Antibody Fv variants against a Pseudoxanthomonas OmpA family protein

The target is an OmpA family protein from Pseudoxanthomonas: MAAADVVDGRSARILFDSGSAVVPADTSARLSGVLGTLSADPGKRVRVSGFHDASGDAAANEALAKQRAEAIQQWLVVNGVAADRITLDKPAQTTGSGDADEARRVDVLVE

The starting Fv, with heavy (HC) and light (LC) chains each numbered sequentially, is: VH: QVQLQESGPGLVKPSQTLSLTCSFSGFSLTNLMYGLGWIRQPSGKGLEWLAYISALDIKLYNPSLKSRLTISKDTSKNQVSLKITSVTAADTAVYFCARFDMFAYSYWGQGTLVTVSS VL: DIQMTQSTSSLSASVGDRVTITCRASQRIDKYLAWYQQKPGKAVKLLIYYASNLQSGVPSRFSGSGSGTDYTLTISSLQQEDFATYFCQQTYSSSSTFGQGTKLEIK

Here is the predicted structure of the unmutated complex.
Amino acid sequence: MAAADVVDGRSARILFDSGSAVVPADTSARLSGVLGTLSADPGKRVRVSGFHDASGDAAANEALAKQRAEAIQQWLVVNGVAADRITLDKPAQTTGSGDADEARRVDVLVE
Amino acid sequence: QVQLQESGPGLVKPSQTLSLTCSFSGFSLTNLMYGLGWIRQPSGKGLEWLAYISALDIKLYNPSLKSRLTISKDTSKNQVSLKITSVTAADTAVYFCARFDMFAYSYWGQGTLVTVSS
Amino acid sequence: DIQMTQSTSSLSASVGDRVTITCRASQRIDKYLAWYQQKPGKAVKLLIYYASNLQSGVPSRFSGSGSGTDYTLTISSLQQEDFATYFCQQTYSSSSTFGQGTKLEIK
């Protein structure tokens, strides 16, 4: 059921449609805990990492993972998380874990 | 199609509160990719950022003016308001509202002049 | 608080000239830099966002470049309608700030 990490606001996972970097409609709900944590503690930063599923061309997939992360970064900036608090992380491997639906995502982690 | 228009009192006496309203159309602050800011410009001078409000009601203020500023929104009316307390002649300026929608303010109103004078 | 400095307050140029306007931040702003144009009696117009991206509807003679603390706006072949005041702005920190402006005048 609901994971403690999602409720605690330390992390969030934003799931994307195949081939898309369009910010999902549920992003506000999924990031509400993270926003609360960042608002409560100005000293905290957030790490944003984008991922793709295992299919398709490697270079195109890396670009898609980056685009997803950038879309969530822009959403955070518009919603009051200044750019100087955001690290756009480039993971060593951009293929996401889990089923294809779970692999197409952006992970957001408060540090 | 995006339009913003500022309205204000024109003239305000020193020590009073200045109230400004930004009315906008062609977008809504129910869209979480947008926010709205206030910027002012004294005659012959540069631009000074004052305040910002997001669709989620996150508020940011110019730290040098923060104790005097209050930003609020009425999403159903497509309006954002700014109040500046305890005004002085230094608050005489043209006041602009503008929409933030990525890394910058992409649409601006024409501005409204407010004069603080006895 | 991040200070934005436009070292030239006024610049004279002729139609057809290549014009460069500079902007320096007091600390690194990671390309969170915008350029605006202001003409008397007109709304302020966004030209460039994220240091180098041209806003839709802005003529291609305008370009932006830079990184870290040093940024430039370039007009490759100045036109009569380009005489205006130009402002840079950082949107990197929660307290956004503008440069003081550079007025571009006809020579």

All structures and binding outcomes here are computational predictions, and none comes from an experiment.

The first variant is HC F100Q with LC K31G/S94G, and the predicted verdict is an equivalent binder. HC F100, in CDR-H3, rests against target V77 and V78, whereas glutamine only grazes V77. LC position 31 has no steady contact before or after, and LC position 94 just brushes target A82 either way. Losing hydrophobic packing costs nothing evident in this combination, which the contacts do not explain. The starting Fv remains the working design.

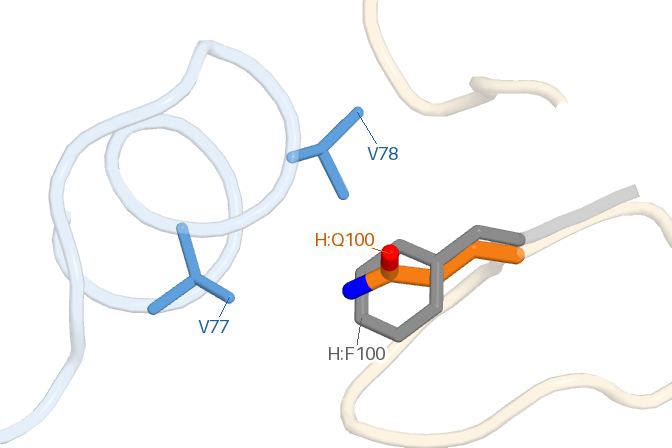
HC F100Q beside target V77 and V78, with the old side chain gray, the new one orange and target residues blue. Only one of the repeated predictions is pictured each time, with dashes for its possible hydrogen bonds; only those that persist from model to model count as bonds in the text.

In terms of binding, HC L32M/S54D with LC Y92T is predicted to be inferior to the working design. Beforehand, the HC L32 backbone hydrogen-bonds to target N79, and HC S54 lightly touches target V78 and N79. LC Y92, in CDR-L3, lies against target A83 and D84 and bonds to them backbone to backbone. The variant cannot be placed reliably. Losing the tyrosine ring or introducing a charge near target V78 might be responsible, but neither is tested alone.

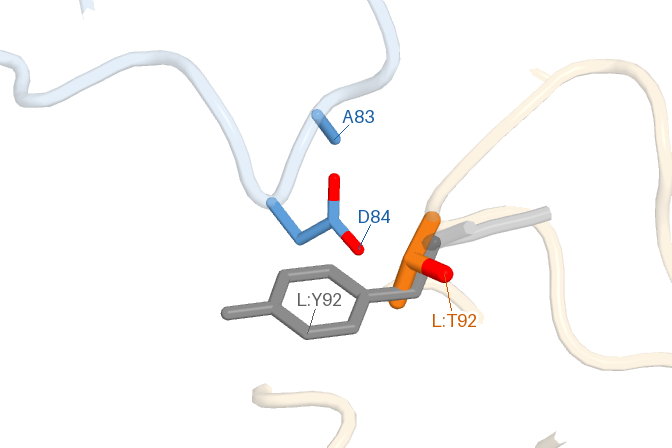
LC Y92T near target A83 and D84, with the variant overlaid on the earlier design's pose.

With LC Y32G, predicted affinity falls sharply. This CDR-L1 tyrosine hydrogen-bonds to target Q73 and packs against target A83, and without it the model finds no dependable binding position. Glycine removes the whole side chain and makes the backbone more flexible, so both contact surface and loop shape may suffer.

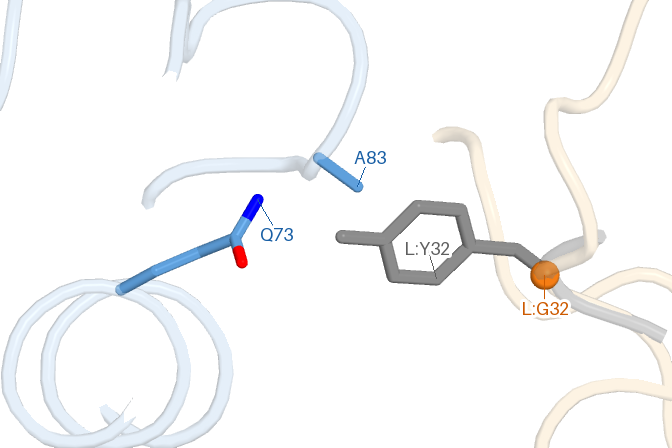
LC Y32G near target Q73 and A83, superimposed on the earlier design's pose.

LC S94M is expected to bind much more loosely than the working design. The CDR-L3 serine only skims target A82, yet methionine leaves the complex uncertain. Since glycine is tolerated here in the first variant, a reasonable inference is that there is room only for a small residue. A position that makes little contact can still be sensitive.

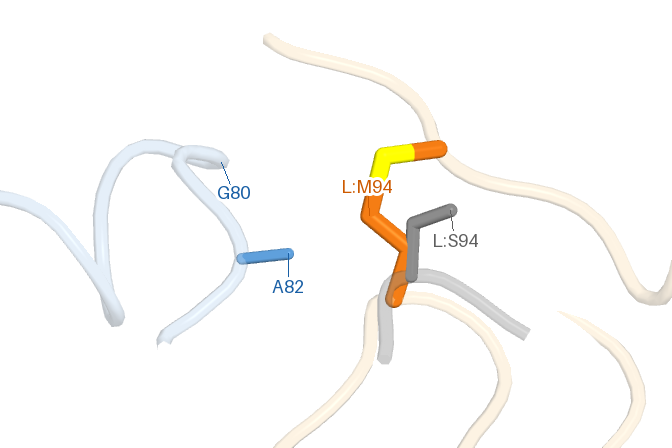
LC S94M beside target G80 and A82.

For HC L32I/S54T/L60G, the predicted verdict is a severely impaired binder. In the working design, HC L32 makes its backbone bond to target N79, while HC S54 and L60, in CDR-H2, sit at the fringe of target V78 to G80. No trustworthy arrangement emerges for the variant. Two beta-branched residues, whose side chains fork next to the backbone, and a flexible glycine could reshape the loops, but their effects cannot be separated.

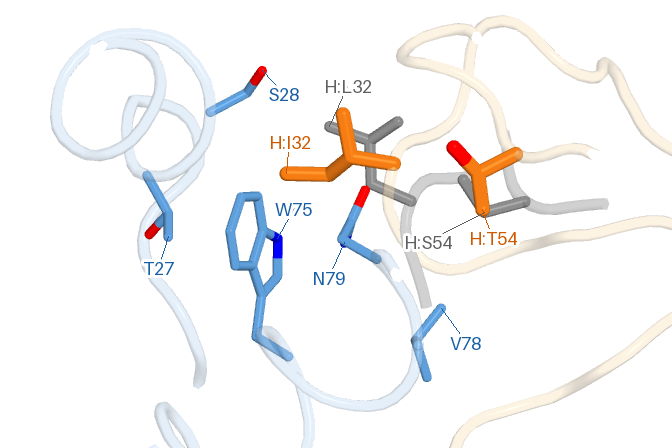
HC L32I/S54T with target T27, S28, W75, V78 and N79.

HC L32T makes the binder far superior to the working design in modelled binding. In CDR-H1, threonine keeps the backbone bond to target N79 and adds both packing and a hydrogen bond with target W75. Its hydroxyl and methyl groups plausibly suit tryptophan, which offers a polar NH on a broad nonpolar ring. HC F103 also gains packing against target Q73 and V77. This variant becomes the working design.

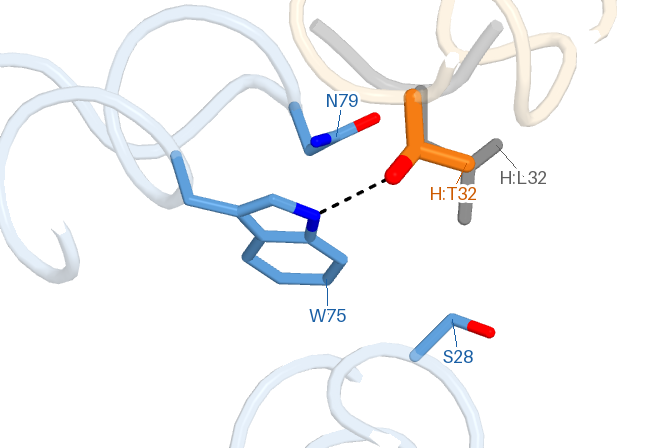
HC L32T with target S28, W75 and N79.

With HC L56Q and LC Y32L/S93H, computed affinity drops steeply. HC L56, in CDR-H2, nestles against target S28, W75 and N79. LC Y32 engages target Q73 and A83, and LC S93 grazes target A82 and D84. The new contacts are too uncertain to read. A polar amide may be a poor replacement for leucine beside tryptophan, though either LC substitution could also contribute.

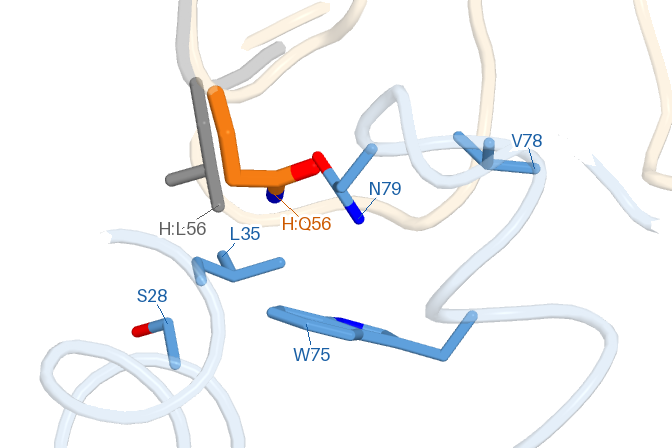
HC L56Q among target S28, L35, W75, V78 and N79, overlaid on the earlier design's pose.

HC F103Y is expected to bind about as tightly as the working design. The CDR-H3 phenylalanine contacts target Q73, Q74 and V77, while tyrosine keeps only Q74. Meanwhile HC M102 gains packing against that glutamine and LC Y32 gains a hydrogen bond to it, so gains and losses may cancel. The working design is unchanged.

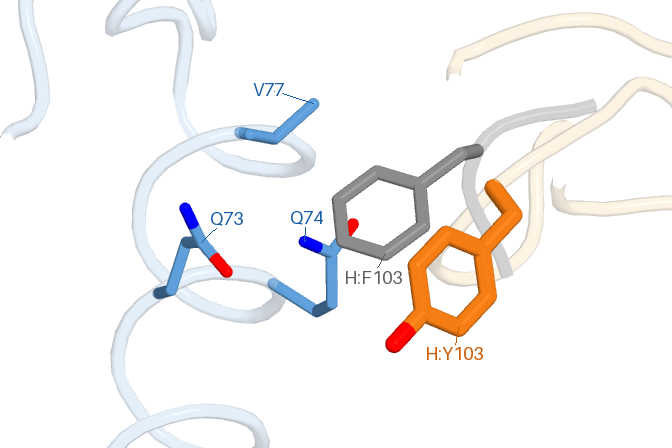
HC F103Y beside target Q73, Q74 and V77.

For HC Y34L with LC Y92E/S94W, the prediction is a greatly impaired binder. HC Y34 and LC S94 make only glancing contacts, with target V78 and A82 respectively, while LC Y92 holds target A83 and D84. The variant has no reliable placement. Glutamate could be repelled by target D84, and tryptophan may crowd the site where methionine is poorly tolerated.

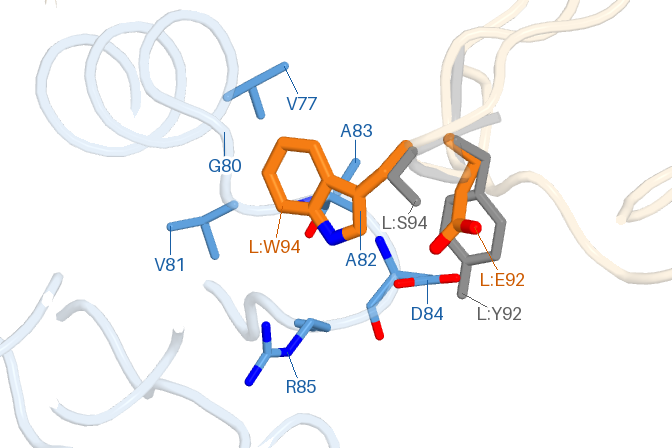
LC Y92E/S94W with target V77 and G80 through R85, superimposed on the earlier design's pose.

HC Y52F/L56I with LC Y32L leaves the binder inferior to the working design in predicted binding. Without its hydroxyl, HC position 52 in CDR-H2 still packs against target V78 but cannot hydrogen-bond to its backbone. HC I56 keeps target N79 and loses S28 and W75, while LC L32 keeps target A83 and loses Q73. Each substitution gives up something, so the cost may be shared.

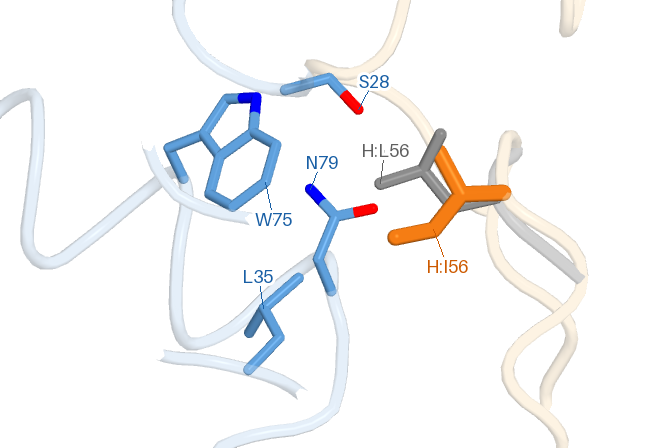
HC L56I with target S28, L35, W75 and N79.

With HC T32V/I58N and LC Y32W, predicted affinity falls. The binder shifts on the target. HC V32, lacking threonine's hydroxyl, touches target A25 and bonds through its backbone to W75 instead of N79. HC N58 retains packing with target N79 and adds a bond to the V78 backbone, which HC Y52 loses. The larger LC W32 covers target E70, Q73 and Q74 but leaves A83. HC M33 and M102 find new contacts, and HC F100 loses target V77. The new interactions apparently do not repay those displaced.

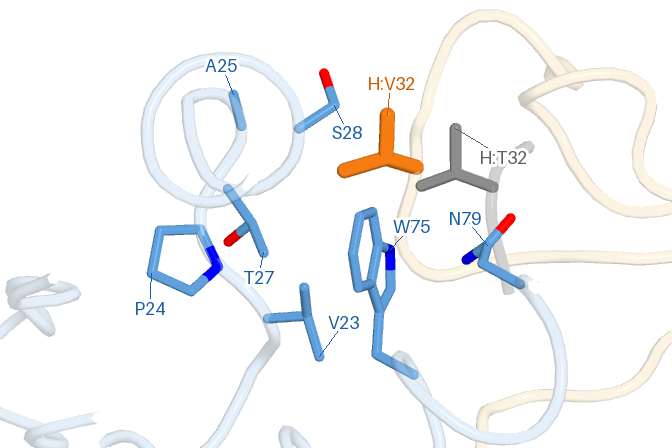
HC T32V with target V23, P24, A25, T27, S28, W75 and N79.

LC Y32H is expected to bind more tightly than the working design. Histidine keeps the packing against target A83 but gives up both the hydrogen bond and the packing with Q73, so the contacts do not explain the gain. Taken with the glycine result, this suggests that the position needs a side chain, perhaps a compact ring, while the Q73 bond is dispensable. The substitution is carried forward.

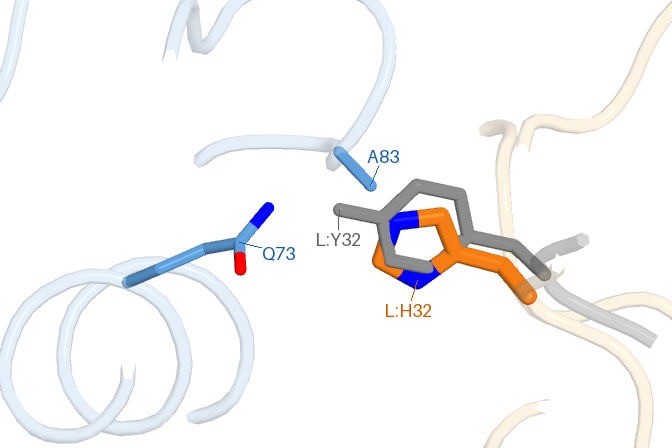
LC Y32H beside target Q73 and A83.

For HC S54T/I58T/F103Y, the predicted verdict is an improved binder. HC T54 now packs against target N79, while HC T58 retreats to a light touch on N79 and G80. HC Y103 keeps target Q74, loses Q73 and hydrogen-bonds to the E70 backbone, something a phenylalanine side chain cannot do. Elsewhere, HC M33 loses target W75 and HC L56 loses target N79. Earlier, HC F103Y alone is neutral and HC S54T belongs to a much poorer variant, so context may matter and no single substitution earns the credit. All three enter the working design.

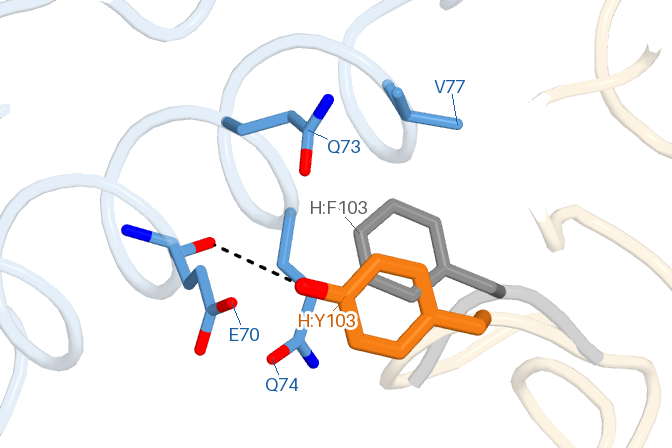
HC F103Y with target E70, Q73, Q74 and V77.

In modelled binding, HC F100M is on par with the working design. The phenylalanine ring lies against target V77 and V78, which the flexible methionine only brushes. As with glutamine earlier, reduced packing brings no clear penalty, suggesting that the ring is not essential. The working design keeps phenylalanine.

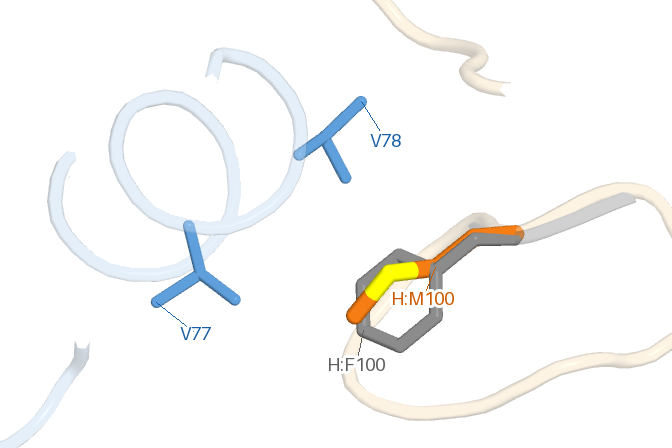
HC F100M beside target V77 and V78.

With HC M102H, computed affinity stays about where it was. The CDR-H3 methionine grazes target Q74 and V78, whereas histidine packs against Q74 and hydrogen-bonds to it. The new bond may only repay the cost of taking two polar groups out of water. The substitution is not kept.

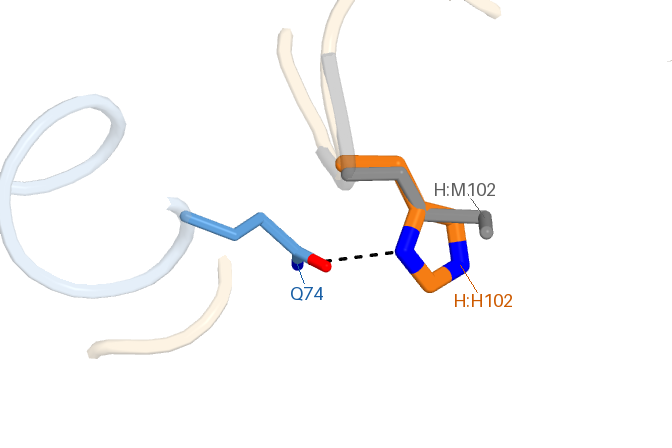
HC M102H beside target Q74.

HC T32L, which restores the starting residue, is expected to bind more loosely than the working design. Leucine packs against target W75 and N79 and keeps the backbone bond to N79, but the hydrogen bond to W75 disappears. HC M33 also loses target V23 and HC Y103 loses its bond to target E70, although HC M102 gains packing with target V78. This supports the inference that a small hydroxyl-bearing residue serves better here than hydrophobic bulk. Threonine stays.

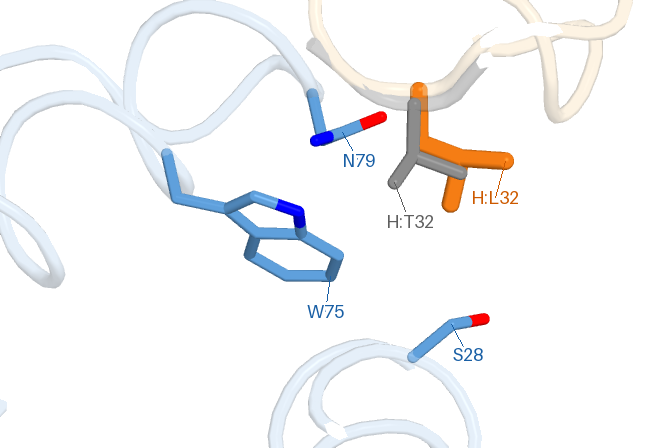
HC T32L with target S28, W75 and N79.

The best design overall carries HC L32T/S54T/I58T/F103Y and LC Y32H. It has a confidently modelled interface and is predicted to bind far better than the start: VH: QVQLQESGPGLVKPSQTLSLTCSFSGFSLTNTMYGLGWIRQPSGKGLEWLAYITALDTKLYNPSLKSRLTISKDTSKNQVSLKITSVTAADTAVYFCARFDMYAYSYWGQGTLVTVSS VL: DIQMTQSTSSLSASVGDRVTITCRASQRIDKHLAWYQQKPGKAVKLLIYYASNLQSGVPSRFSGSGSGTDYTLTISSLQQEDFATYFCQQTYSSSSTFGQGTKLEIK

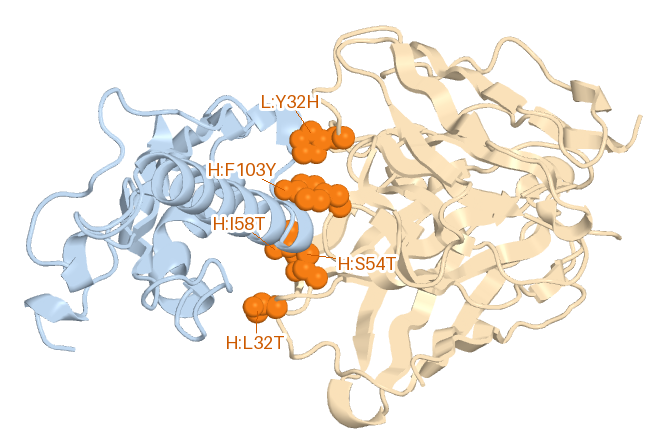
The final complex, with the target pale blue, the binder pale orange and side chains that differ from the start as orange spheres.

The predictions favor a binder that follows the target from E70 to D84, combining close packing with hydrogen bonds, several of them to the target's backbone. The clearest preferences are threonine at HC 32, against target W75 and N79, and histidine at LC 32, against target A83. The favored design also has tyrosines at HC 52, HC 103 and LC 92, meeting target V78, E70 and Q74, and A83 and D84 respectively, plus threonines at HC 54 and 58 near target N79. Support for these comes only from combined substitutions. HC 100 and 102 tolerate the alternatives tried.

The predictions disfavor glycine at LC 32, leucine at HC 32 and bulky side chains at LC 94. Less certainly, they also argue against replacing LC Y92 or HC L56, or removing the hydroxyl from HC Y52.